# Designing a minibinder for a Lachnospiraceae Hpt domain

The binder covers a mostly helical surface of an Hpt domain-containing protein from Lachnospiraceae, where hydrophobic side chains lie among charged and polar ones. All structures and binding outcomes here are computed predictions, with no affinity measurements behind them.

Target sequence: MTLQELYEKLGGNYEGILERFGKEERIQRFVLLFLKDDSYDLFLGEFEKQNISEAFRAIHTLKGVCMNLGFEALFAPVNEITEALRREDLQKGEEWKESLVSEYKRHIELIRKYERECHGC

Starting 65-residue binder: QKTLEEQFEELQDKAWELLEEFKKRKKKNGLSDDDEEVSAFFSAFFRLMIALLEIIEALRKARKQ

Backbone model:
């Protein structure tokens, strides 16, 4: 699987990210390093504890990551939860939680598949 | 003479080299990615690289204005 094919499967903006990064190798490094990011796990943990301030910081970080990597499909539920928690609206955040979990799992599974098939990774 | 943008791009490239060196040392020492210090390093390094990317983007935007 190529990096472009990965982005197509993710529903991401490959052309925009390639223009921004200038080199496909740089995109690849950031995408693989995303597997090590802890903002998603931190969000889930703090959100389940109803720690709004800490959950907001975590999801806001994940939002920035999605924007920088062009993960548009994951950005959608991440952004909705960010705005819900900005208003301290836990009910609205809960409504988007399953969409976030589904998209994040899908992204991780596809990126791990890409990593297994990638030479020199 | 190198622009400031080019200097930060070189810093970014150097940071990627240091990440590869860290991975080699991790493997040599038998550490897993789940080790607390290793996990903290990767998390911090990822945030560093995102910050560098944003700095480079800001410099590109300023140059075009």
């Amino acid at each position: 699987m190529t990096l472009q094919e990965l982005y197509e499967k993710l529903g991401g903006n490959y052309e925009g990210i390639l223009e921004r990064f200038g080199k496909e190798e740089r995109i690849q490094r950031f995408v693989l390093l995303f597997l090590k990011d802890d903002s998603y796990d931190l969000f889930l943990g703090e959100f389940e504890k109803q720690n709004i301030s800490e959950a907001f910081r975590a999801i806001h970080t994940l939002k920035g990551v999605c924007m920088n990597l062009g993960f548009e499909a994951l950005f959608a539920p991440v952004n909705e939860i960010t705005e819900a928690l900005r208003r301290e609206d836990l009910q609205k955040g809960e409504e988007w939680k399953e969409s976030l979990v589904s998209e994040y799992k899908r992204h991780i599974e596809l990126i791990r598949k890409y990593e297994r098939e990638c030479h020199g990774c | 003479q190198k622009t400031l943008e080019e200097q930060f791009e070189e810093l970014q490239d150097k940071a990627w080299e240091l990440l590869e060196e860290f991975k080699k040392r991790k493997k040599k020492n038998g550490l897993s990615d789940d080790d607390e210090e290793v996990s903290a390093f990767f998390s911090a390094f990822f945030r560093l690289m995102i910050a560098l990317l944003e700095i480079i983007e800001a410099l590109r935007k300023a140059r075009k204005q």

Each candidate is made from, and compared with, the best design so far, called the working design. Substitutions are always in the binder, and the residues they contact are the target's.

## Candidate 1

Binder Gln12, on helix 1, grazes target Arg26 and Phe30, while Glu54, on helix 2, packs and hydrogen-bonds with Asn68. Would Gln12Tyr and Glu54Ser make predicted binding worse or better?

Much worse. No reliable pose emerges, so any explanation is tentative: serine may be too short to reach Asn68, or tyrosine may crowd the interface.

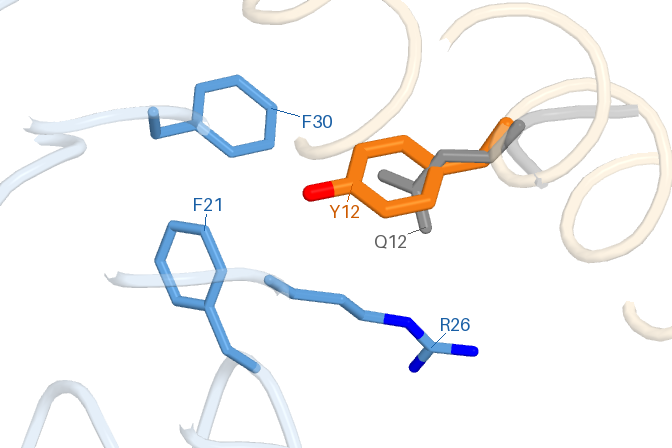
Gln12Tyr laid onto the earlier pose near Phe21, Arg26 and Phe30, with the old side chain gray, the new one orange and target residues blue. These views use one predicted model apiece and draw its polar contacts as dashes; the description keeps to bonds found in a majority of the models.

## Candidate 2

Binder Glu9, on helix 1, has no steady contact; Glu57, on helix 2, packs and forms a salt bridge with target Arg20. Does Glu9Tyr with Glu57Asp at least equal the working design?

Yes, it roughly matches it in prediction, but is not adopted. Tyr9 packs against Arg26 and hydrogen-bonds to Arg20's backbone, while Asp57 keeps the bridge without the packing. Gains and losses may cancel.

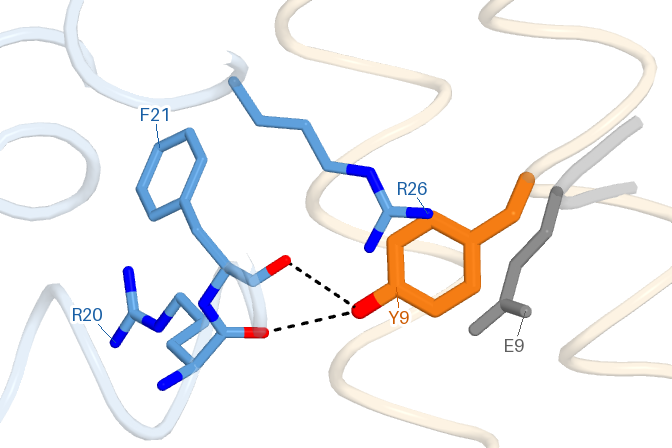
Glu9Tyr beside target Arg20, Phe21 and Arg26.

## Candidate 3

Neither binder Glu17 (helix 1) nor Ser39 (helix 2) touches the target steadily. Are Glu17Asp and Ser39Arg likely to harm binding?

No, they are predicted to help, and both enter the working design. Neither new residue makes a steady contact, so the contacts leave this gain unexplained.

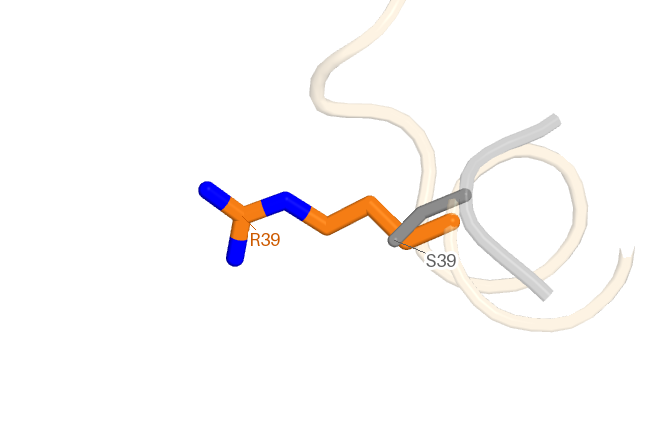
Ser39Arg, with no target residue close enough to draw.

## Candidate 4

Binder Leu19, on helix 1, brushes target Leu33, and Phe45, on helix 2, packs against it. How would binding shift with Leu19Thr and Phe45His?

It is predicted to weaken sharply. Both positions lose Leu33, although binder Phe42 and Met49 now reach it. More polar side chains probably make poor partners for this leucine.

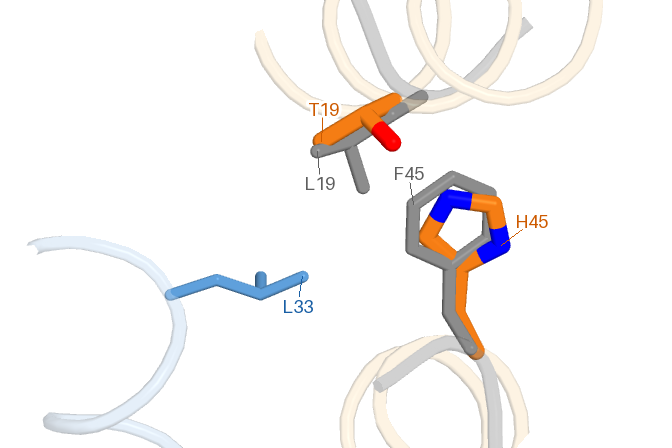
Phe45His and Leu19Thr near target Leu33.

## Candidate 5

Binder Trp16, on helix 1, rests against target Arg29, Phe30 and Leu33; Glu57 still pairs with Arg20. Would Trp16Phe and Glu57Asp make predicted binding worse or better?

Better, and both are carried forward. Phe16 keeps the packing and adds a backbone hydrogen bond to Arg29, and Asp57 retains the salt bridge. Nearby, binder Glu9, Gln12 and Asp13 engage target Arg26, Phe30 and Lys23, respectively. The smaller ring may let helix 1 settle closer, though neither substitution is tested alone.

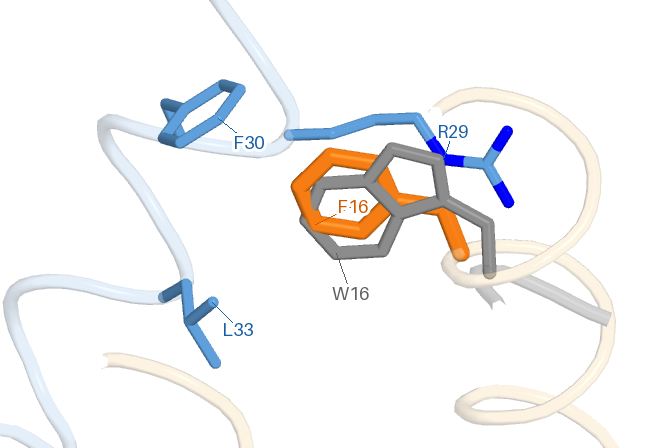
Trp16Phe against target Arg29, Phe30 and Leu33.

## Candidate 6

Binder Leu19 skims target Leu33, and Arg60, on helix 2, hydrogen-bonds to the backbone of Arg20. Does Leu19Ile with Arg60Asp keep pace with the working design?

No, it is predicted to fall far short. Both contacts vanish, as does the bridge from binder Asp13 to Lys23. Aspartate cannot donate arginine's hydrogen bond, and branched isoleucine may fit less well.

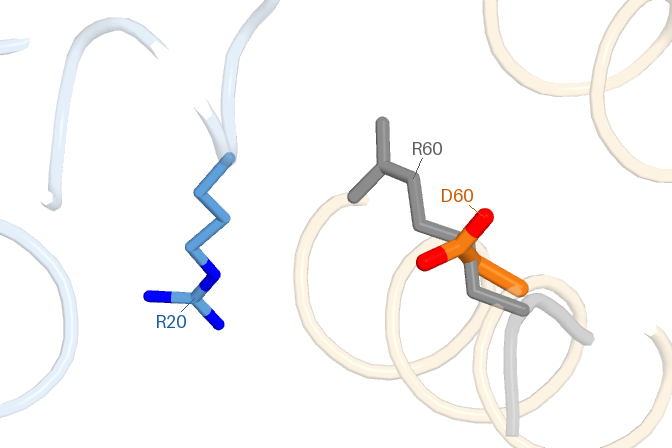
Arg60Asp near target Arg20.

## Candidate 7

On helix 2, binder Ser43 hydrogen-bonds to target Asp38, while Arg47, initially paired with Asp38, now has no steady partner. Are Ser43Ala and Arg47Lys likely to be harmful?

No, the prediction improves, and both join the working design. Ala43 packs against Asp38, Lys47 restores the salt bridge, and binder Leu19 packs against Leu33. A small side chain at 43 may give lysine room to approach the acid.

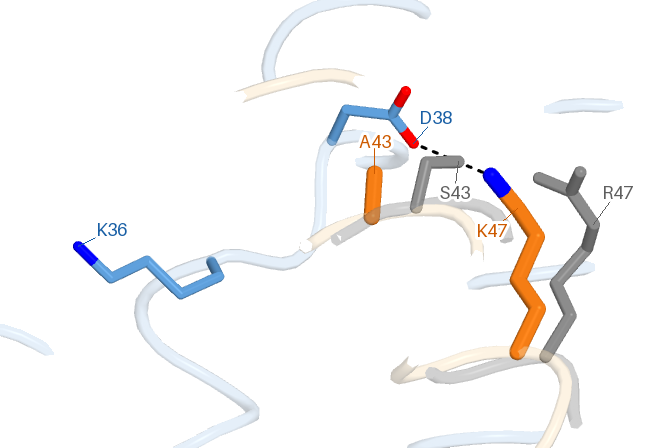
Arg47Lys and Ser43Ala beside target Lys36 and Asp38.

## Candidate 8

Binder Gln12 lies against target Phe30, and Phe42, on helix 2, against Lys36. How would binding respond to Gln12Met and Phe42Met?

It would probably hold level, and the working design stays. Met12 touches both Arg26 and Phe30, and Met42 keeps Lys36, though binder Leu19 loses Leu33. Flexible methionine plausibly substitutes for the ring along lysine's hydrocarbon stem.

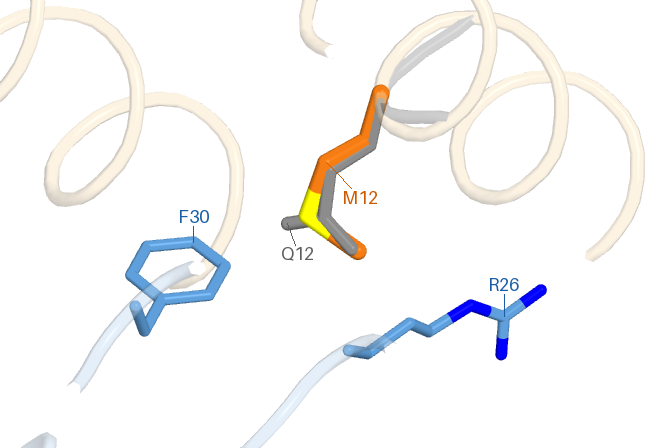
Gln12Met beside target Arg26 and Phe30.

## Candidate 9

Binder Phe42 contacts target Lys36, and Asp57 now both packs and pairs with Arg20. Would Phe42Trp and Asp57Glu worsen or improve predicted binding?

They worsen it greatly. Trp42 still meets Lys36, Glu57 keeps only the salt bridge, and binder Met49 replaces Leu19 against Leu33. Tryptophan's bulk may disturb the fit, but the reversal at 57 could also contribute.

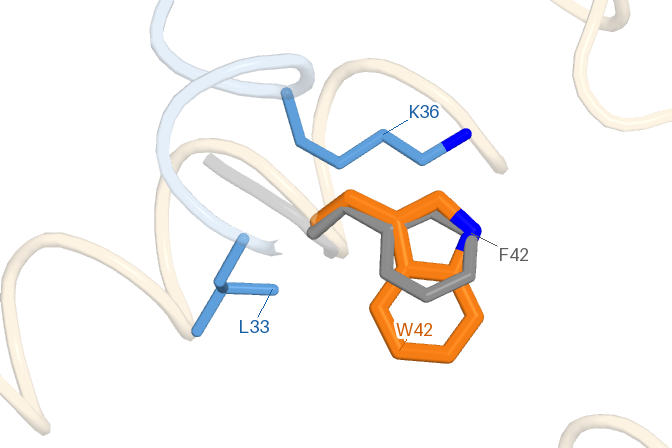
Phe42Trp near target Leu33 and Lys36.

## Candidate 10

Binder Phe42 leans on target Lys36, and Arg60 bonds to Arg20's backbone. Is a candidate with Phe42Thr and Arg60Lys at least as good as the working design?

No, its predicted binding is weaker. Both contacts survive, so they do not explain the drop. Threonine may simply bury less surface.

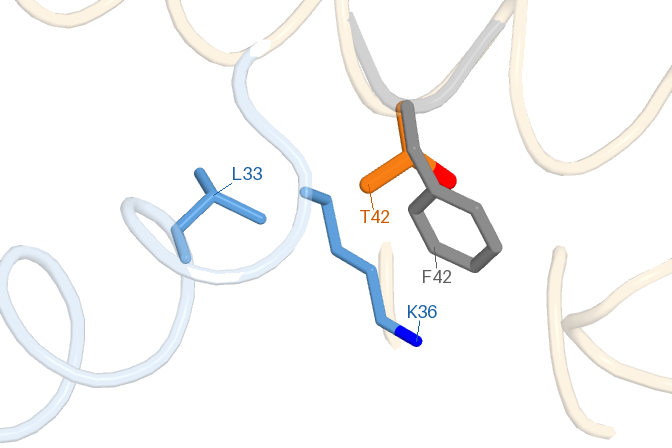
Phe42Thr near target Leu33 and Lys36.

## Candidate 11

Binder Phe46, on helix 2, nestles among target Leu33, Phe34, Asp37, Val65 and Leu69; Glu54 hydrogen-bonds to Asn68. Are Phe46Leu and Glu54Ala likely to hurt?

Yes, they are predicted to. Leu46 misses Phe34 and Leu69, Ala54 loses Asn68, and binder Lys47 parts from Asp38. Leucine probably underfills the hydrophobic pocket, and alanine has no side-chain group for hydrogen bonding.

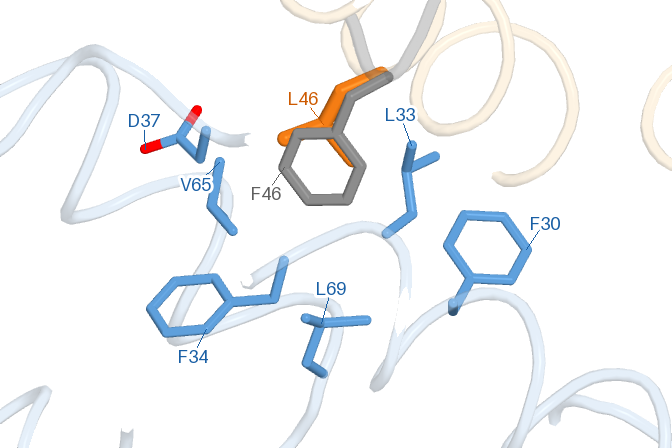
Phe46Leu among target Phe30, Leu33, Phe34, Asp37, Val65 and Leu69.

## Candidate 12

Binder Asp17 by now forms a salt bridge with target Arg29, and Ala43 touches Asp38. How would binding shift with Asp17Glu and Ala43Leu?

It would likely weaken. Glu17 loses Arg29, which binder Glu20 picks up. Leu43 still touches Asp38, but the bridge from binder Lys47 breaks, suggesting that leucine gets in its way.

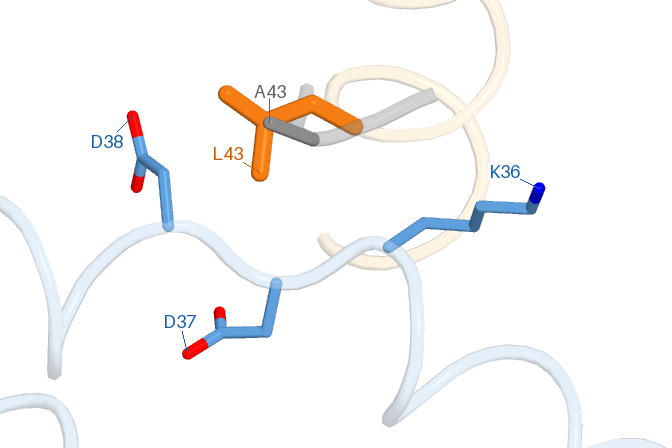
Ala43Leu beside target Lys36, Asp37 and Asp38.

## Candidate 13

Binder Phe45 packs against target Leu33, and Leu53, on helix 2, against Arg20, Phe21, Phe30 and Asn68. Would Phe45Leu and Leu53Lys make predicted binding worse or better?

Far worse. Leu45 only grazes Leu33. Lys53 gains a hydrogen bond to Asn68 but loses Phe30 and brings positive charge near Arg20. Repulsion and thinner packing probably outweigh the new bond.

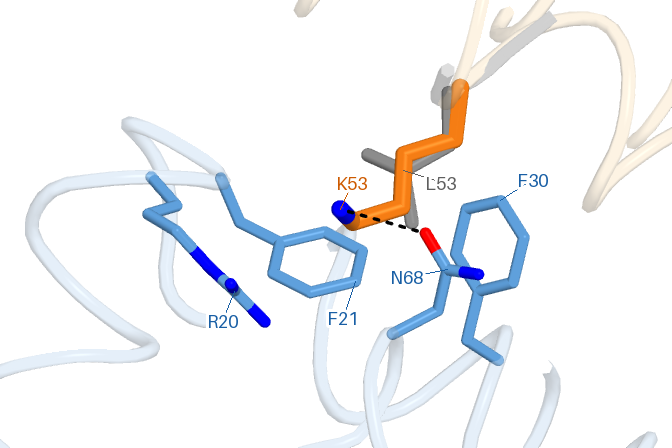
Leu53Lys among target Arg20, Phe21, Phe30 and Asn68.

## Candidate 14

Binder Glu9 now packs and forms a salt bridge with target Arg26; Met49, on helix 2, touches Phe30. Does Glu9Trp with Met49Val measure up to the working design?

No, it falls short in prediction. Trp9 packs against Phe21 and Arg26, and Val49 keeps Phe30, but the bridges from binder positions 9, 17 and 47 disappear. The added packing may not repay those losses, and valine is also less suited to helices.

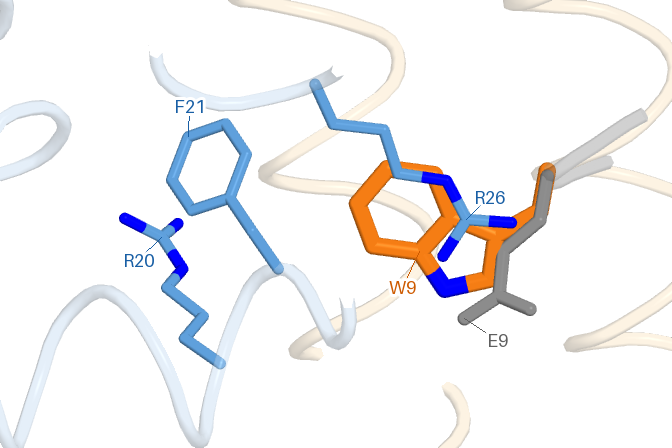
Glu9Trp beside target Arg20, Phe21 and Arg26.

## Candidate 15

Binder Phe42 sits against target Lys36, while Lys64, on helix 2, has no steady contact. Are Phe42Gln and Lys64Arg likely to damage binding?

Yes, severely, by prediction. Gln42 still touches Lys36 and Arg64 remains unpartnered, but binder Gln12 trades Phe30 for Arg26, and Asp17 loses Arg29. As with threonine, a polar residue at 42 may pack poorly, though the contacts hardly explain so large a drop.

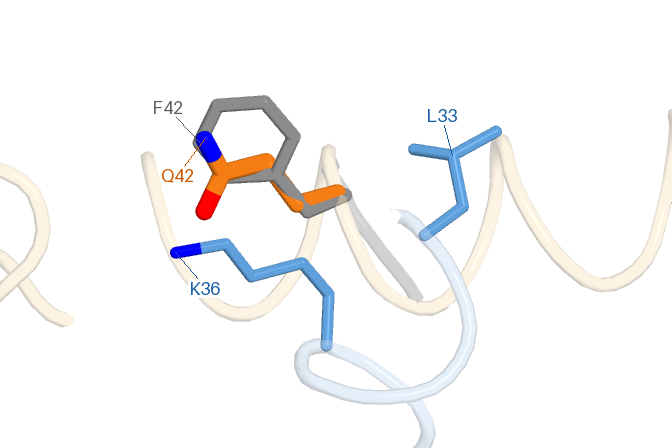
Phe42Gln near target Leu33 and Lys36.

## Candidate 16

Binder Phe16 covers target Arg29, Phe30 and Leu33, and Leu53 meets Arg20, Phe21, Phe30 and Asn68. What would Phe16Glu and Leu53Trp do to binding?

It is predicted to weaken greatly. Glu16 forms salt bridges with Arg26 and Arg29 but leaves Phe30 and Leu33, while Trp53 loses Asn68. Exposed charge pairs probably cannot replace hydrophobic packing, and tryptophan may be oversized.

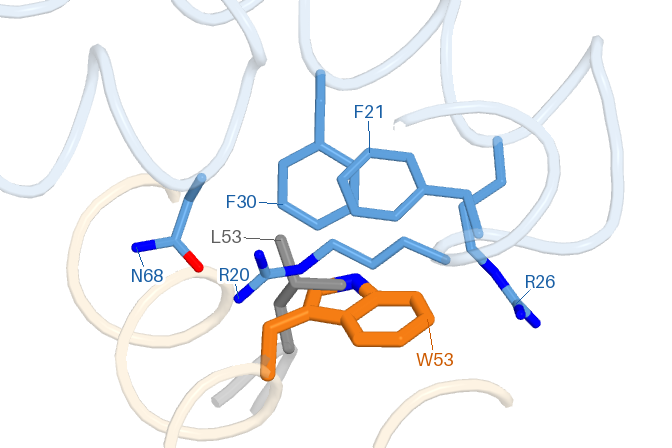
Leu53Trp among target Arg20, Phe21, Arg26, Phe30 and Asn68.

## What the target wants

The best design is candidate 7, carrying Trp16Phe, Glu17Asp, Ser39Arg, Ser43Ala, Arg47Lys and Glu57Asp. Its modelled interface is confident, and its predicted binding far exceeds the starting design's.

Final sequence: QKTLEEQFEELQDKAFDLLEEFKKRKKKNGLSDDDEEVRAFFAAFFKLMIALLEIIDALRKARKQ

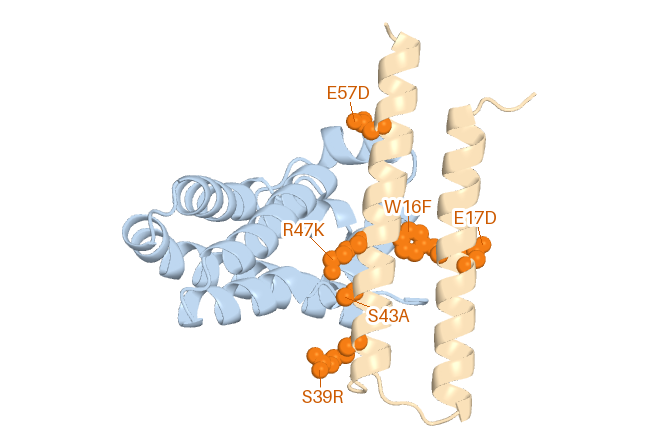
The final complex, with the target pale blue, the binder pale orange and side chains that differ from the start as orange spheres.

Because substitutions come in pairs, individual preferences remain inferences. The predictions favor a hydrophobic center around target Phe30 and Leu33: binder phenylalanines at 16, 45 and 46, supported by Leu19, Met49, Ile50 and Leu53. Position 42 appears to suit phenylalanine or methionine against target Lys36.

Around that center, they favor complementary charges. Binder Glu9, Asp13, Asp17, Asp33 and Asp57 face the target's arginines and lysines, while Lys47, beside a small Ala43, pairs with target Asp38. Binder Glu54 and Arg60 supply hydrogen bonds to target Asn68 and the Arg20 backbone.

The predictions discourage polar or charged replacements in the center, tryptophan at 42 or 53, bulk at 43, and shortening the side chains at 46, 54 or 60.